The target was a PadR family transcriptional regulator from Candidatus Termiticorpusculum sp.

Target sequence: MTRKYSFNMTELVSDFNRFHILTMLYQGPTHGYQIINQYKHNFKKELSPSAVYPFLHQLEEKHYIKHTTTVNESKLRNTFELTPTGQALCRNLFRYFTEIHSTAFKILLHTCTHCNSQIYKGTYHEIINGTKKPFCCIHCANTYKQSIITTTTNTTTQPIHQPT

Starting minibinder sequence: DRLEEAREQSERLMRLLREAGREIPENGADEEYREIFERFVRSAKVIAELIERNRDNPRILRILLRIIRFLIVLVRLLIAMVRNQ

All structures and changes in binding described here were computed with a predictive model, and none was measured at the bench.

The first design made the edits F40T and F70Y in the starting binder, and predicted binding was sharply reduced. On binder helix 2, F40 had rested against target F94, T98 and H101, whereas the small threonine found no steady partner. On helix 3, F70 had touched target F97 and H101. The tyrosine kept F97, reached F19 and hydrogen-bonded to the target backbone at V13 and F16, and the binder shifted. The new bonds apparently did not make up for the lost packing, though neither edit could be blamed alone. The starting sequence remained the working design.

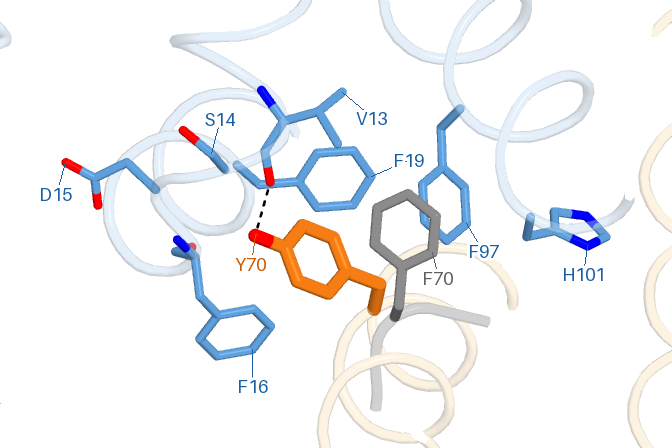
F70Y near target V13, F16, F19, F97 and H101, with the old side chain in gray, the new one in orange and target residues in blue. Each close-up shows one of several predicted models, with close polar atoms joined by dashes; the text counts only contacts that most of the models share.

Combining I63W, R69I and A80I greatly reduced predicted binding. Along binder helix 3, I63 had contacted target Y120, R69 had lain against target F16 and F43, and A80 had met target Y26 and Q27. The model could not place the edited binder reliably. Extra bulk at 63 or 80 may have crowded the interface, but there were no trustworthy new contacts to check this against.

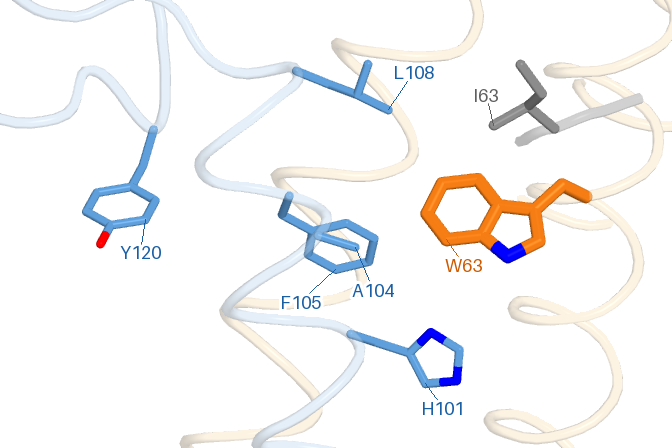
I63W with target H101, A104, F105, L108 and Y120.

With R12Y, R53H and L74H, predicted binding fell steeply. Binder R12, on helix 1, had hydrogen-bonded to target N42, and binder R53, on helix 2, to the backbone of target Q118. Binder L74 had sat among target F19, F94 and F97. No dependable complex emerged. A polar histidine plausibly suited that cluster of phenylalanines poorly, although removing the arginines may also have mattered.

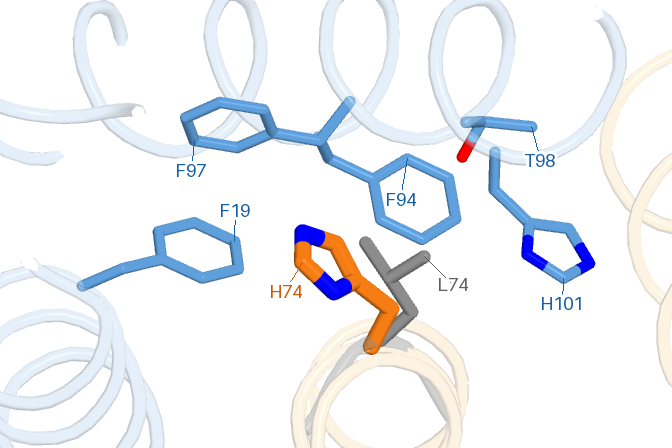
L74H, overlaid on the working design's pose, among target F19, F94 and F97.

The next design paired I67S with M81W, and predicted binding was much reduced. On helix 3, binder I67 had only grazed target H101 and L108, while binder M81 had leaned on target Y26 and F94. The new binding position was too uncertain to interpret. Serine gave up hydrophobic surface, and a rigid tryptophan may not have fitted where the flexible methionine had.

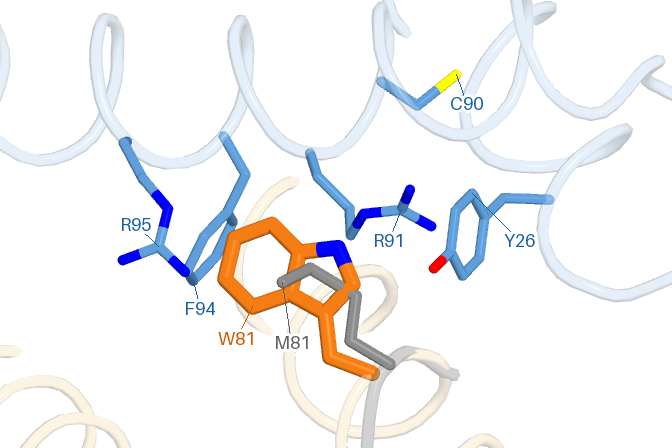
M81W, superimposed on the working design's pose, beside target Y26, R91 and F94.

E32Q, V46M and I63M together brought a large reduction in predicted binding. Neutralizing E32 on binder helix 2 removed its salt bridge to target R95. Further along that helix, M46 kept the valine's contact with target F105 but not with Q118, and on helix 3, M63 let go of target Y120. Binder R53 also lost its hydrogen bond to target Q118. The design seemed to have shed contacts at both ends of the interface with nothing in return.

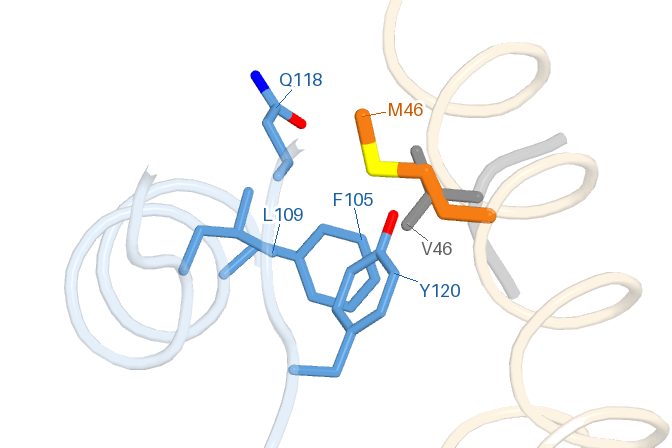
V46M with target F105, L109, Q118 and Y120.

A design carrying R12L, L71F and M81Q showed strongly reduced predicted binding. Leucine could not reproduce the hydrogen bonds of binder R12 to target N42. On helix 3, F71 added target F97 and F105 to the leucine's contact with H101, while Q81 kept target Y26 but lost F94. The binder moved, separating its E32 from target R95 and its I36 from target F94 and T98. The gain around 71 was probably outweighed by these losses.

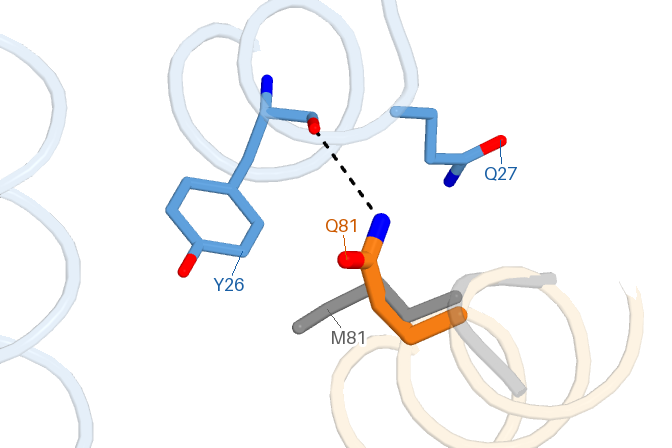
M81Q near target Y26 and Q27, with the earlier binder overlaid on the new pose.

After R69L, F70R and V73S, predicted binding was again far lower. Binder L69 touched target F16 and F43, as the arginine had. Binder R70 hydrogen-bonded to the backbone of target V13, but lay among target F16, F19, H20 and F97. Binder V73 had packed against target F16, F19, H20 and T23, and serine exchanged this for a hydrogen bond to H20. The pose changed as well. Burying charged and polar groups in this largely aromatic patch likely cost more than their hydrogen bonds repaid.

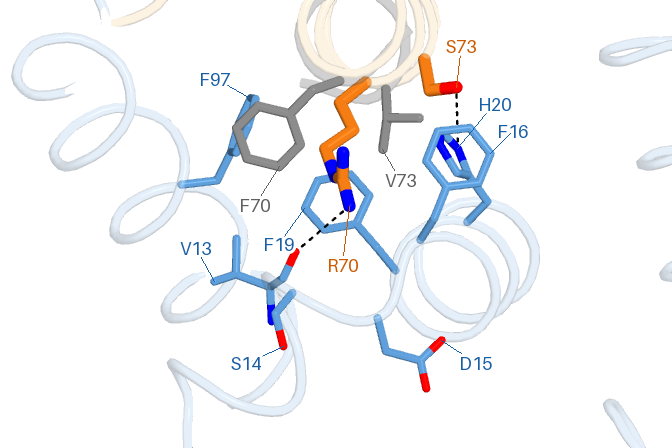
F70R and V73S with target V13, F16, F19, H20 and F97.

The edits F40T, L71Y and L74A reduced predicted binding, though less severely. Binder T40 merely brushed target T98, giving up the phenylalanine's packing. Binder Y71 spread from target H101 to F97 and F105, while binder A74 retained target F94 and F97 but fell short of F19. Hydrogen bonds from binder R39 to target S102 and from binder S43 to target H101 also disappeared. The ring at 71 may have only partly compensated for the smaller side chains at 40 and 74.

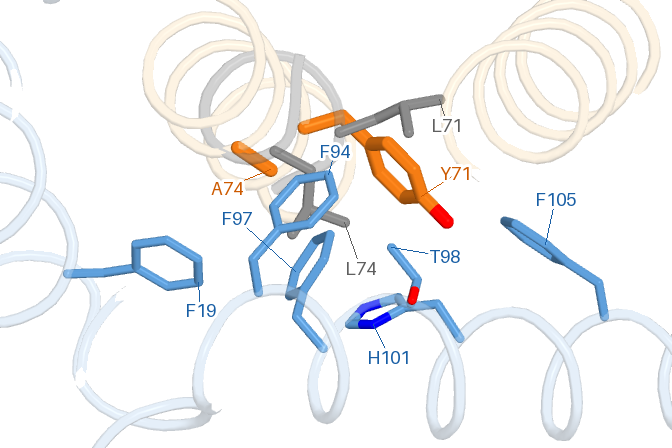
L74A and L71Y among target F19, F94, F97, H101 and F105.

Next came I47T, R69N and L77M, which reduced predicted binding by a wide margin. Binder I47, on helix 2, had contacted target F105, and binder R69 had covered target F16 and F43. Binder L77, on helix 3, had nestled among target F19, T23, Y26 and F94. The model settled on no convincing arrangement, leaving the cause open. Smaller polar residues at 47 and 69 would be expected to cover aromatic rings less well.

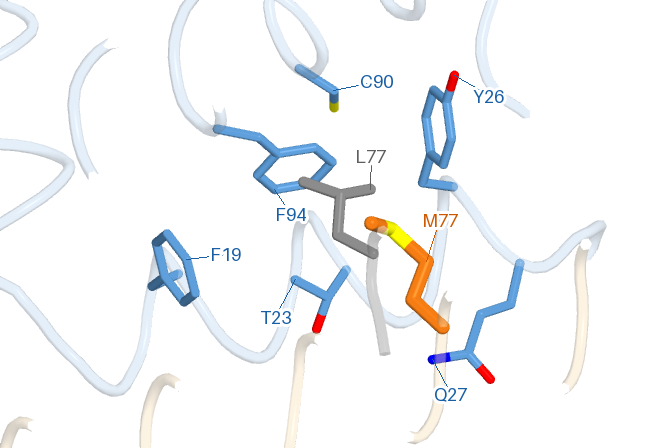
L77M with target F19, T23, Y26 and F94.

With S43E and V73L, predicted binding improved. On binder helix 2, E43 preserved the serine's hydrogen bond to target H101 and its contact with F105. Binder L73 stayed against target F16, F19 and H20, and reached target F43 in place of T23. Elsewhere, binder Q9 gained a hydrogen bond to the backbone of target N42 and binder F70 met target L12, although binder R39 and R53 lost hydrogen bonds. The longer leucine may have filled the aromatic patch better, but its effect could not be separated from the glutamate's. Both edits were carried into the working design.

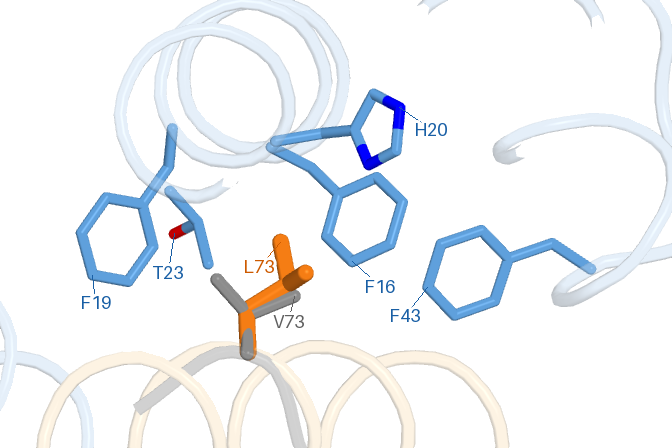
V73L with target F16, F19, H20, T23 and F43.

On this new background, F70L, L74Y and M81L sharply reduced predicted binding. Binder F70 had been touching target L12, F16, F19 and F97, binder L74 had been enclosed by target F19, F94, F97, T98 and H101, and binder M81 had met target Y26, R91 and F94. The variant's placement was unreliable. Tyrosine may have been too large and polar for the space at 74, and leucine too small at 70.

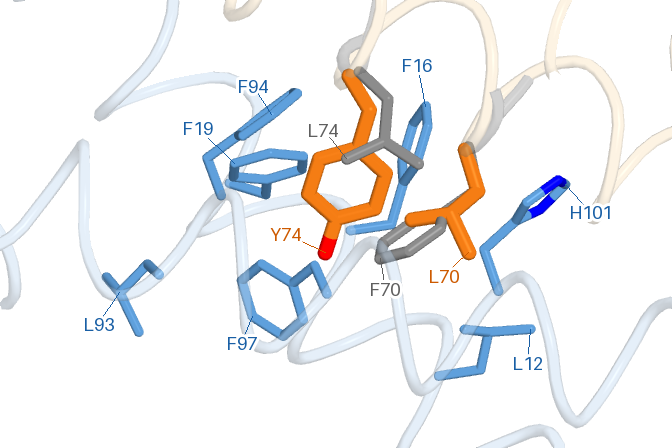
L74Y and F70L, overlaid on the working design's pose, with target L12, F16, F19, F94 and F97.

Introducing E43Y, L50W and F70V lowered predicted binding. Binder Y43 stayed on target F105 but hydrogen-bonded to S102 instead of H101. Also on helix 2, W50 added target Y120 to the leucine's contact with L108. Binder V70 touched only target H101, abandoning L12, F16, F19 and F97, and the salt bridge from binder E8 to target K44 broke. Uncovering that hydrophobic patch plausibly outweighed the gains on helix 2.

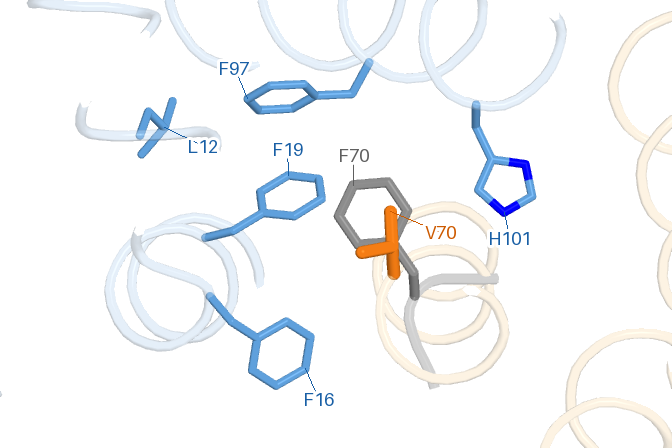
F70V with target L12, F16, F19, F97 and H101.

The pair F40L and E49A left predicted binding greatly reduced. Binder F40 had rested on target F94 and T98, and binder E49, on the same helix, had only skimmed target K121. Neither replacement held a lasting contact. Since E49 had contributed so little contact, loss of the ring at 40 was the likelier cause, although it was not tested alone.

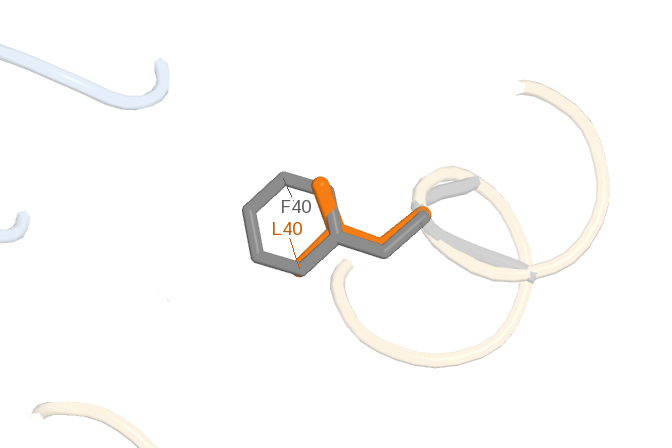
F40L, with the earlier binder overlaid on the new pose and no target residue near enough to draw.

A design with I47Y, F70W and R76M showed improved predicted binding. Binder Y47 kept the isoleucine's contact with target F105 and added packing and a hydrogen bond with H101. Binder W70 retained target L12, F16, F19 and F97 and extended to D15. On helix 3, R76 had been only loosely touching target residues including H20, Q27 and N42, whereas methionine settled against N42. Larger rings that preserved existing contacts while adding others seemed to suit this surface, though no single edit could be credited. All three joined the working design.

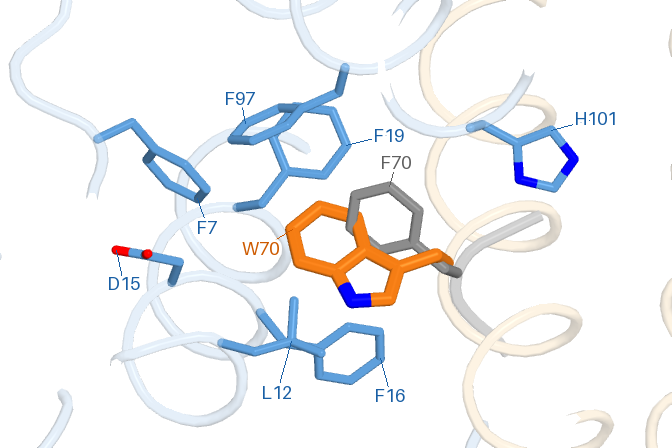
F70W with target L12, D15, F16, F19 and F97.

When E49Q and L71Q were added, predicted binding was essentially unchanged. Unlike the glutamate, binder Q49 lay steadily against target K121 and hydrogen-bonded to the backbone of G122. Binder Q71 kept the leucine's contact with target H101 and formed a hydrogen bond to it, but binder E43 lost its own bond to that histidine and binder Y47 stopped packing against it. Gains and losses appeared to cancel, and the edits were not kept.

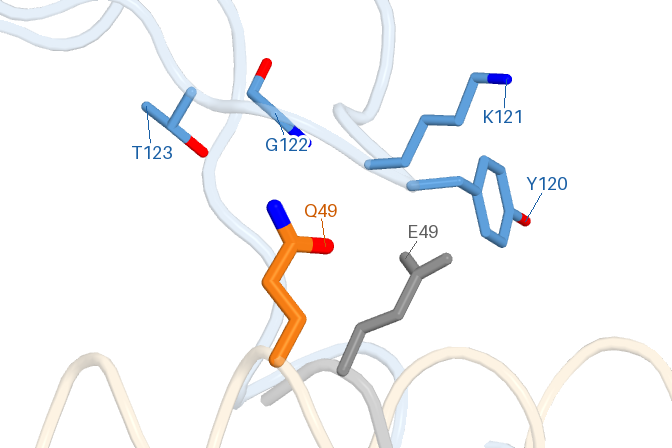
E49Q beside target Y120, K121, G122 and T123.

E43L together with M76N produced a large drop in predicted binding. Binder L43 still touched target F105 but could not hydrogen-bond to H101, and binder Y47 and L71 also lost their packing on that histidine. Binder N76 made only glancing contact with target T23, Q27 and N42, and binder R12 no longer packed against N42. A looser hold around target H101, N42 or both may explain the drop.

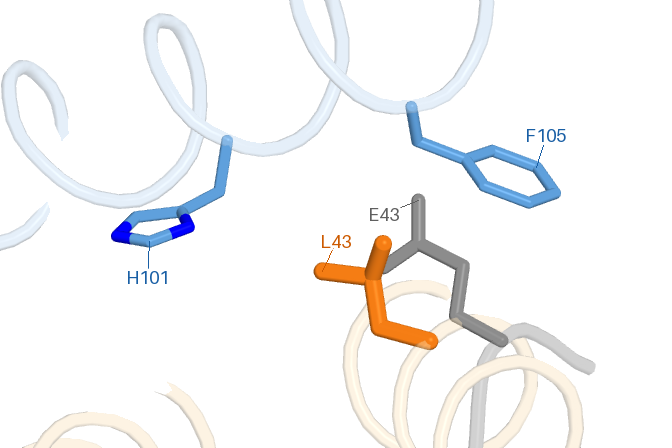
E43L with target H101 and F105.

The best design overall was the working design carrying S43E, I47Y, F70W, V73L and R76M. Its predicted binding was greatly improved over the start, and its interface was modelled with confidence.

Final sequence: DRLEEAREQSERLMRLLREAGREIPENGADEEYREIFERFVREAKVYAELIERNRDNPRILRILLRIIRWLILLVMLLIAMVRNQ

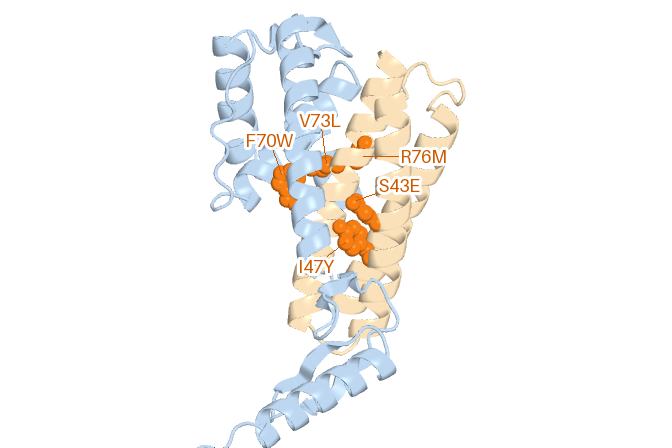
The final complex, with the target in pale blue, the binder in pale orange and side chains that differ from the start as orange spheres.

The predictions favored a binder whose helix 3 covered the target's aromatic surface with well-fitted hydrophobic side chains, though edits always came in groups, so each positional preference is an inference. That meant a large ring such as tryptophan at binder 70 against target L12, F16, F19 and F97, and leucines at binder 73, 74 and 77 around target F19. Methionine at binder 76 met target N42, and methionine at 81 met target Y26 and F94. On helix 2, the favored residues were phenylalanine at 40 against target F94 and T98, and glutamate at 43 and tyrosine at 47, each hydrogen-bonding to target H101 while touching F105. Polar contacts completed the interface: binder E8 with target K44, binder Q9 and R12 with target N42, and binder E32 with target R95.

The predictions disfavored designs that shrank binder F40, put leucine, valine, arginine or tyrosine at 70, placed serine at 73, or exchanged L74 for alanine or a polar ring. Designs that replaced binder R12, I63, R69 or M81, or put leucine or tyrosine at 43, also fared worse. Added bulk at 50 or 71 did not rescue designs that gave up packing on the target's phenylalanines elsewhere.